Reshaping a nanobody against a LAGLIDADG homing endonuclease domain protein

The target, a bacterial protein with a LAGLIDADG homing endonuclease domain: MAIIRNAETIEAAKTLLRSYYERNGCIRFRQDQPEKGRLGGVELRFIVGNMNERREVSNALKVLSIPHGRVYRKQPTRRQWVVPLYTRVNIVRLLQLVQPENHENLLQRIQEIIKRKSKSESKLLDQN

The starting nanobody: QVQLVESGGGSVQAGGSLRLSCAASGKTFSLTAMGWFRQAPGKEREGVAALSWLLGSTYYADSVKGRFTVSLDNAKNTVYLQMNSLKPEDTALYYCAAIDRDTSLYRSESKYAYWGQGTQVTVSA

The predicted pose of the binder on its target:
Amino acid sequence: MAIIRNAETIEAAKTLLRSYYERNGCIRFRQDQPEKGRLGGVELRFIVGNMNERREVSNALKVLSIPHGRVYRKQPTRRQWVVPLYTRVNIVRLLQLVQPENHENLLQRIQEIIKRKSKSESKLLDQN
Amino acid sequence: QVQLVESGGGSVQAGGSLRLSCAASGKTFSLTAMGWFRQAPGKEREGVAALSWLLGSTYYADSVKGRFTVSLDNAKNTVYLQMNSLKPEDTALYYCAAIDRDTSLYRSESKYAYWGQGTQVTVSA
């Protein structure tokens, strides 16, 4: 029987999520599609291998008040699931609180996307 | 959905200091910036200082640079405005405000969705 770690404090939740992200988590940066009005798609992924790990990640995110998207299977032939974050706001919040390796570079990239998107939206409003 | 409560206002002589607090409660996980605005009688409301934790940056109006400092206690969802070297022209009703959007435009008053009731600051000569 696997031991489930339920983080009860903010610091325990940060430590647990850092460990999971550094194990095999990632951030996907999608290409801009300005013709479809899509700028700066981004997804942060926690990769988990069983229900206990899924629960630990979800609980730790809840302790930090960071909502996550629907858990999905990574591939049909693998026993791997993804606990995703889909919004730039939630991903920035995670990176600032948890501070995994390379978080400063990742933050800079996301913040540059936010600035680019905000500038584009400001120009559209000005023309109306 | 989010409530903002200012405190720390009051009366002080010119050259004095005050520290304003703005506590956020409710669904605060979506907030991306908080700022301070002020309105003197008969004048339009103006931005004073703001902090975007989404960008990790701060903004100050030219009239308060070097005298005012905005800071965040993320654990308490509380933003502070330290006001030093106060002048009579700083007399105003000070409002805390917050943004709940994915935007970098935190200097723009129109982006602020939540507002406090205000706290009075009076600086006598």
């Amino acid at each position: 029987m696997a031991i489930i770690r339920n983080a009860e404090t903010i610091e325990a939740a940060k430590t647990l999520l850092r460990s999971y992200y550094e194990r095999n988590g990632c951030i996907r940066f999608r290409q801009d599609q300005p013709e479809k009005g899509r700028l700066g798609g981004v997804e942060l992924r926690f990769i988990v291998g069983n229900m206990n790990e899924r629960r630990e990640v979800s609980n730790a995110l809840k302790v930090l008040s960071i909502p996550h998207g629907r858990v999905y299977r990574k591939q049909p032939t693998r026993r791997q699931w993804v606990v995703p974050l889909y919004t730039r706001v939630n991903i920035v919040r995670l990176l600032q609180l948890v501070q995994p390796e390379n978080h400063e570079n990742l933050l800079q990239r996301i913040q540059e996307i936010i600035k680019r998107k905000s500038k584009s939206e400001s120009k559209l409003l000005d023309q109306n | 959905q989010v409530q903002l409560v200012e405190s720390g206002g009051g009366s002080v002589q010119a050259g004095g200091s005050l520290r304003l607090s703005c506590a956020a409660s409710g669904k605060t996980f979506s907030l991306t910036a908080m700022g301070w605005f002020r309105q003197a009688p008969g004048k339009e409301r103006e931005g004073v200082a703001a902090l975007s934790w989404l960008l990790g940056s701060t903004y100050y109006a030219d009239s308060v640079k070097g005298r005012f400092t905005v800071s965040l206690d993320n654990a308490k969802n509380t933003v502070y405005l330290q006001m030093n070297s106060l002048k009579p022209e700083d007399t105003a009703l000070y409002y805390c405000a917050a943004i709940d959007r994915d935007t970098s435009l935190y200097r723009s008053e129109s982006k602020y969705a939540y507002w406090g009731q205000g706290t009075q600051v009076t600086v006598s000569a």

The site is mostly helical, with hydrophobic target residues V89, V92 and I114 among the basic R88, R93 and K115 and the polar Q96, Q111 and S118. The nanobody meets it with all three binding loops, CDR1 to CDR3. Numbering runs sequentially along each chain and follows no antibody scheme.

Nothing here is measured: the structures are predictions, and each outcome comes from comparing how a model rates the interfaces. Every trial mutates the working design, meaning the best nanobody so far, and is judged against it.

1. What does S30→N/L55→I do to the starting nanobody? Predicted affinity rises, and the pair becomes part of the working design. In CDR1, S30 has no steady contact, while N30 just grazes target R93. In CDR2, L55 rests on target Q111 and makes a backbone hydrogen bond to it, whereas I55 lies against target K115. A lysine's long carbon stem can be a good partner for a hydrophobic side chain, but either mutation could account for the gain.

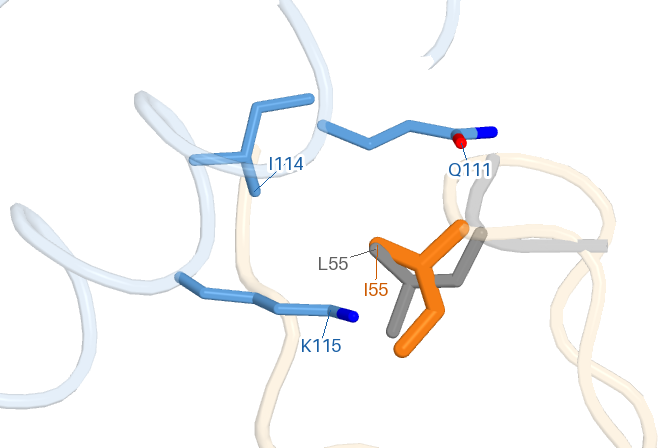
L55→I near target Q111, I114 and K115, with the old side chain gray, the new one orange and target residues blue. Here and below, any dashes link polar atoms that lie close in one sampled model; the text follows the consensus of the predictions, so the two can differ.

2. How does D102→W/T103→S in CDR3 fare? It scores far below the working design, and the model cannot place it with confidence. D102 sits against target R88 and V89 and forms a salt bridge with R88, while T103 hydrogen-bonds to target S118. Serine keeps a hydroxyl, but tryptophan removes the charge and adds a large ring, making it the likelier cause.

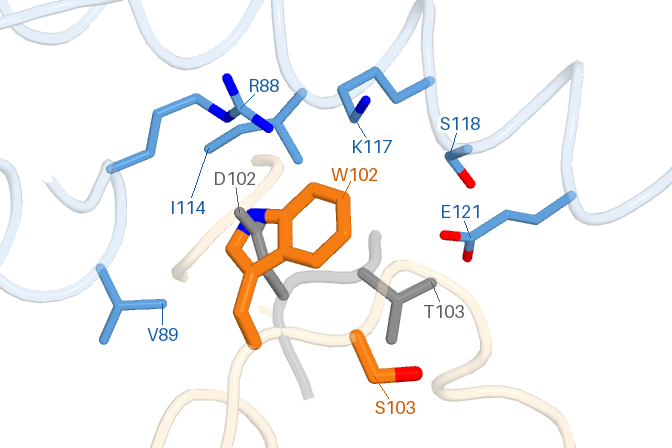
D102→W/T103→S with target R88, V89, I114, K117, S118 and E121.

3. What happens with G56→D/T103→V? The nanobody is much less likely to bind, by the model, and has no reliable pose. Valine resembles threonine in shape but lacks the hydroxyl to bond with target S118. Aspartate brings a charge to CDR2 where G56 only brushes target Q111. Either could be costly.

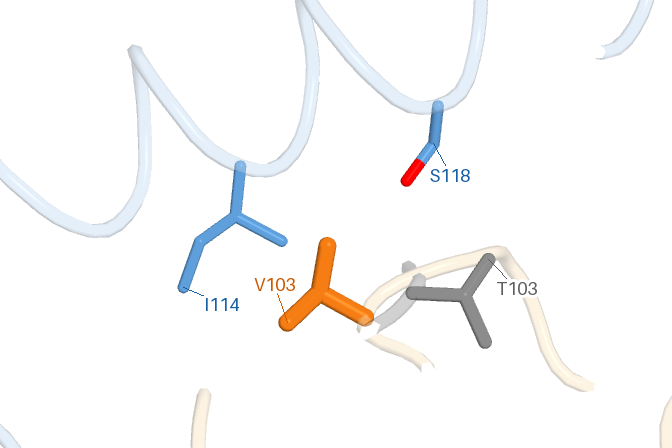
T103→V, laid onto the earlier design's pose, with target I114 and S118.

4. What is the effect of L31→F/G56→P? Predicted affinity falls. In CDR1, the faint contact of L31 with target R93 becomes a backbone hydrogen bond from F31, and P56 touches target Q111 as lightly as glycine does. These contacts do not explain the decline, though proline's rigid ring may restrict the shape of CDR2.

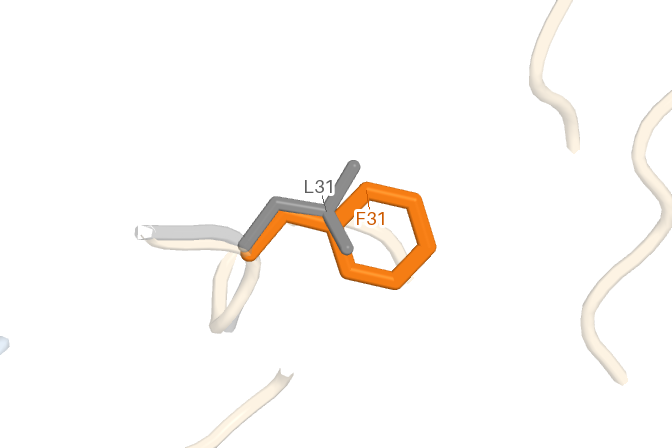
L31→F, with no target residue close enough to be drawn.

5. Where does F29→K/D102→Q leave the design? It scores far lower, with no trustworthy pose. In the working design, F29 of CDR1 leans on target P67 and makes a backbone hydrogen bond to target R93. Lysine replaces its ring with a positive charge near that arginine, and the neutral Q102 cannot form a salt bridge with target R88. Both shifts in charge plausibly suit this basic surface poorly, but their effects cannot be separated.

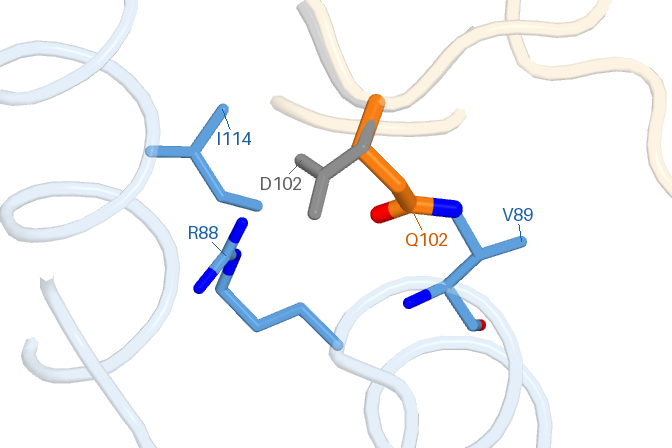
D102→Q, laid onto the earlier design's pose, with target R88, V89 and I114.

6. What comes of L54→V alone? Predicted affinity drops sharply, and the model finds no convincing placement. L54 in CDR2 nestles against target V89, V92 and I114, while its backbone hydrogen-bonds to target Q111. Valine is also hydrophobic, but it is a carbon shorter and branches next to the backbone. The patch probably needs leucine's reach and shape.

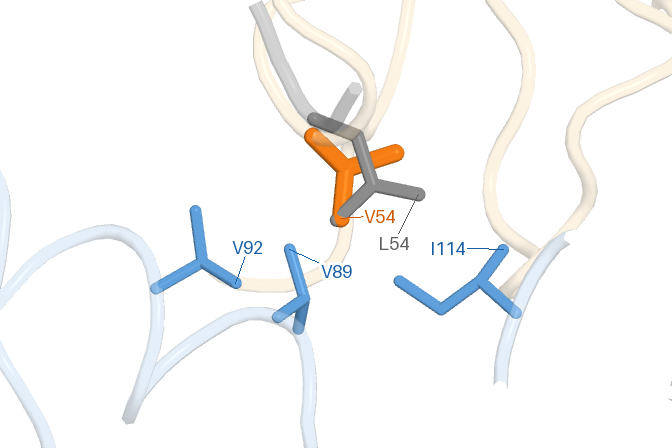
L54→V with target V89, V92 and I114.

7. How does the model rate S104→Y/L105→V in CDR3? It puts the variant far below the working design and leaves its pose uncertain. S104 lies against target K115 and hydrogen-bonds to target S118 through both backbone and side chain, and L105 rests on S118 too. A large ring may crowd this close approach to the helix, while the shorter valine may cover it less well.

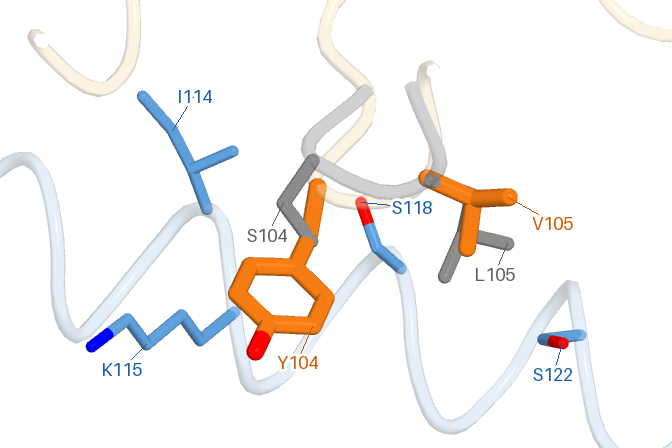
S104→Y/L105→V with target I114, K115, S118 and S122.

8. What does N30→Y/T32→V do in CDR1? By the model, binding becomes less likely. Position 30 trades a glancing contact with target R93 for one with target P67, and V32 sits against target V89 just as T32 does. Pairing two valines looks reasonable, and the contacts offer no clear reason for the loss. The working design keeps N30 and T32.

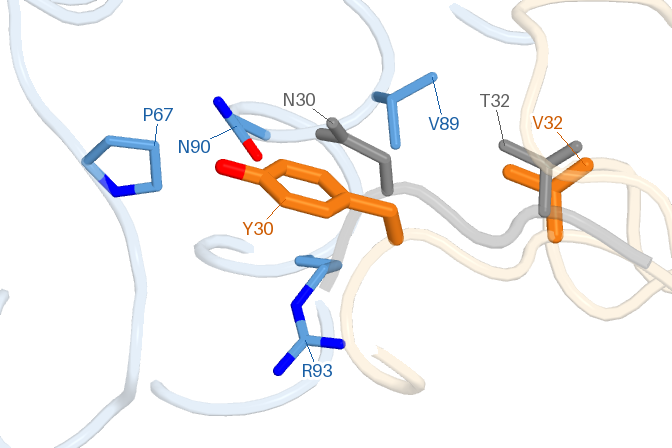
N30→Y/T32→V with target P67, V89, N90 and R93.

9. What about D102→E by itself? It scores above the working design and is carried forward. Glutamate keeps the salt bridge with target R88 and the packing against R88 and V89, and it also reaches target I114. Its extra methylene group seems to let one residue serve both the charged and the hydrophobic parts of the site.

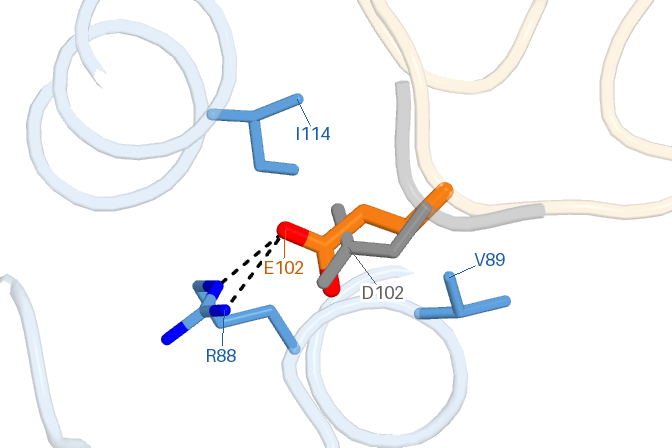
D102→E with target R88, V89 and I114.

10. What follows from K111→E in the nanobody's CDR3? Predicted affinity is about the same, so K111 stays. Neither lysine nor glutamate has a steady contact with the target here. Elsewhere, nanobody R101 gains a salt bridge with target E121 and F29 settles against target P67, without a clear net benefit. The charge reversal is probably tolerated because this position lies outside the core of the interface.

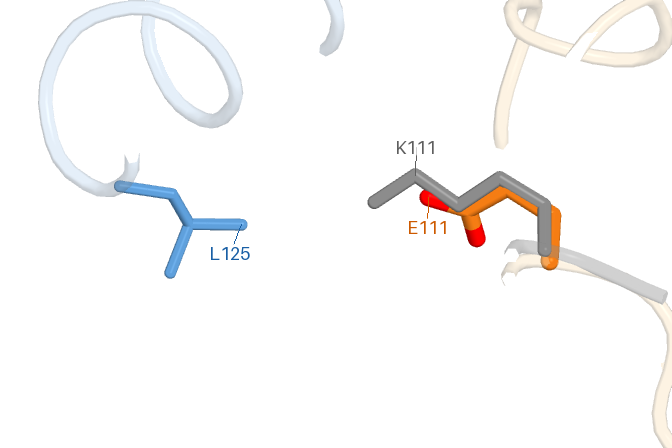
Nanobody K111→E with target L125.

11. How does L54→G/S104→M turn out? Modelled affinity falls steeply, and no dependable pose emerges. Glycine removes the whole side chain that fills the target's V89, V92 and I114 patch. Methionine is longer than serine and has no hydroxyl for target S118. Given trial 6, the loss of L54 could be enough on its own.

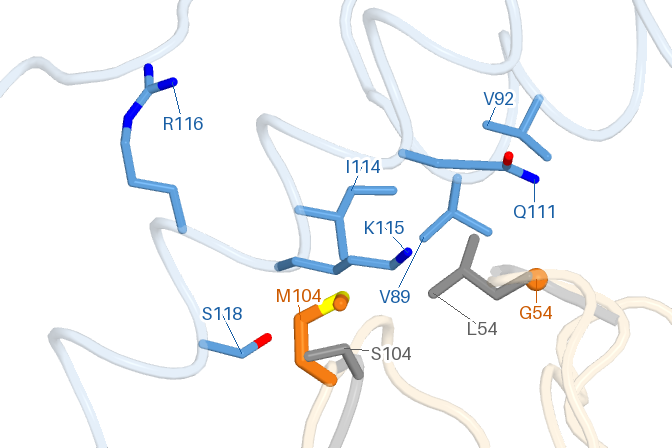
L54→G/S104→M, laid onto the earlier design's pose, with target V89, V92, Q111, I114, K115, R116 and S118.

12. And what of L54→A/S104→W? This variant is far less likely to bind, by the model, which cannot settle on its position. Alanine's methyl group is presumably too short to span the hydrophobic patch, while tryptophan puts the largest side chain where serine fits against target K115 and S118. Each is a plausible cause.

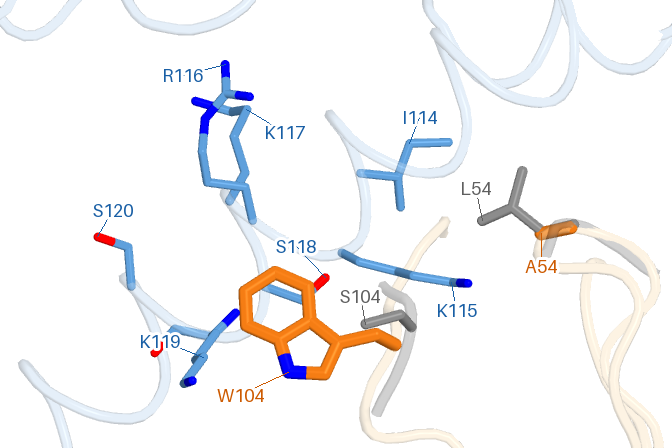
L54→A/S104→W, laid onto the earlier design's pose, with target I114, K115, R116, K117, S118, K119 and S120.

13. What does S104→Y do without a second mutation? It scores far below the working design. Tyrosine lies against target K115 and S118 and keeps the backbone hydrogen bond to S118, but the side-chain bond is gone. Nanobody I55 also loses its contact with K115, although F29 picks up target P67. The ring appears to shift the fit, and this mutation alone could explain the result of trial 7.

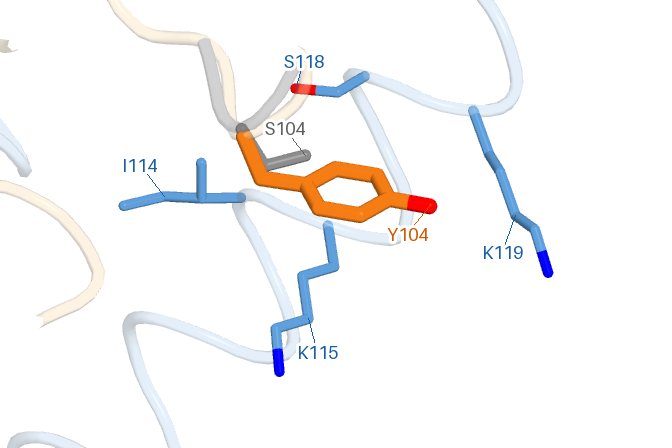
S104→Y with target I114, K115, S118 and K119.

14. How does S104→T compare? Predicted affinity falls a long way. Threonine keeps both hydrogen bonds to target S118 and packs against K115 and S118, yet contacts change across the interface. I55 leaves target K115, E102 leaves target V89, and F29 loses its backbone bond to target R93. New contacts, F29 with target P67 and nanobody N74 with target L97, do not make up for this. A hydroxyl is evidently not enough, and even one added methyl group seems to nudge the nanobody out of position.

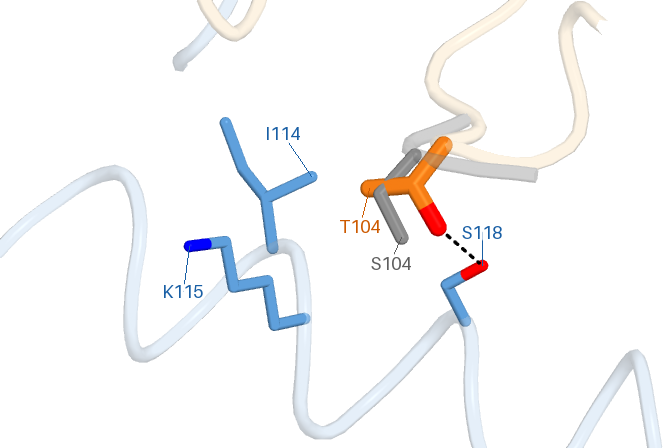
S104→T with target I114, K115 and S118.

15. What is the result of W53→T/G56→S in CDR2? The nanobody is more likely to bind, by the model, and both mutations join the working design. T53 keeps the backbone hydrogen bond that W53 makes to target Q96, a bond that needs no ring. Where G56 hardly reaches target Q111, S56 hydrogen-bonds to both Q96 and Q111. A small hydroxyl suits these two glutamine amides and may explain the gain, though the smaller residue at 53 could also contribute.

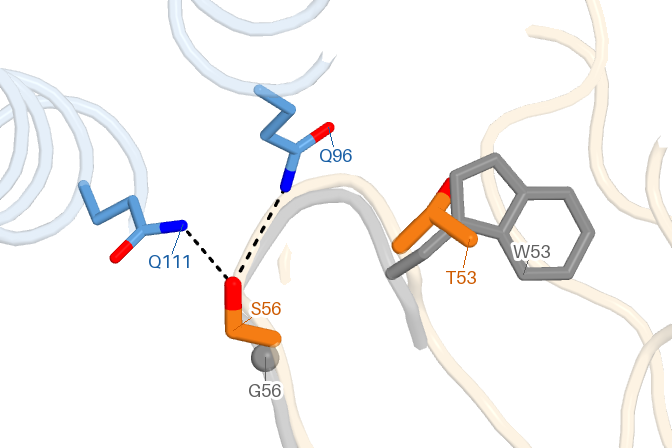
W53→T/G56→S with target Q96 and Q111.

16. What does E102→D/S104→F bring? It scores far below the working design, and its placement is uncertain. Aspartate undoes the lengthening that reaches target I114, and phenylalanine sets a ring with no hydroxyl beside target K115 and S118. Earlier designs dock with D102, so F104 is the likelier source of so large a drop.

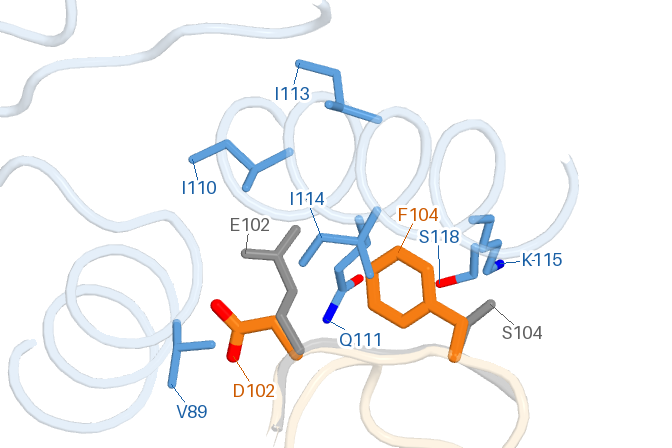
E102→D/S104→F, laid onto the earlier design's pose, with target V89, I110, Q111, I113, I114, K115 and S118.

The best design overall comes from trial 15 and carries S30→N/W53→T/L55→I/G56→S/D102→E. It scores far above the starting nanobody, and its interface is predicted with confidence.

Its sequence: QVQLVESGGGSVQAGGSLRLSCAASGKTFNLTAMGWFRQAPGKEREGVAALSTLISSTYYADSVKGRFTVSLDNAKNTVYLQMNSLKPEDTALYYCAAIDRETSLYRSESKYAYWGQGTQVTVSA

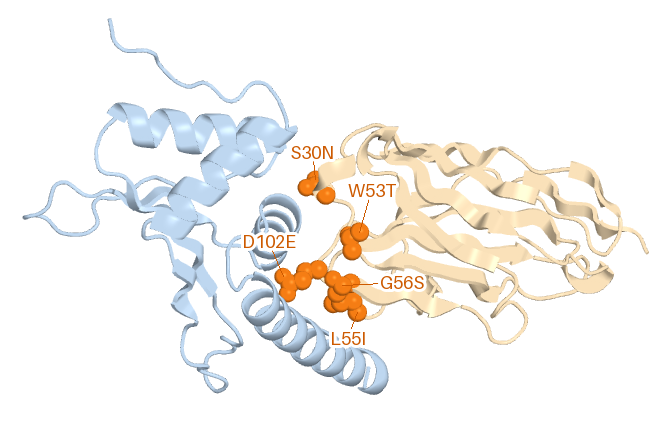
The whole final complex, with the target pale blue, the nanobody pale orange and the side chains that differ from the start as orange spheres.

What does this target want from a binder? The predictions favor an interface carried by nanobody positions 54, 102 and 104. Leucine at 54 fills the hydrophobic patch of target V89, V92 and I114. An acid at 102 pairs with target R88, and glutamate is preferred, probably because it also reaches I114. Serine at 104 fits closely against target K115 and hydrogen-bonds to S118.

Around this core, the model favors T53 and S56 facing the target's glutamines, Q96 and Q111, and I55 against K115, although each arrives with another mutation and none is tested alone. Nanobody F29, T32 and L105 complete the interface at target R93, V89 and S118.

The predictions argue most clearly against shortening L54 or enlarging S104, even to threonine. Removing the charge at 102, replacing F29 or T103, and placing proline or aspartate at 56 also look risky, but that evidence comes only from paired mutations.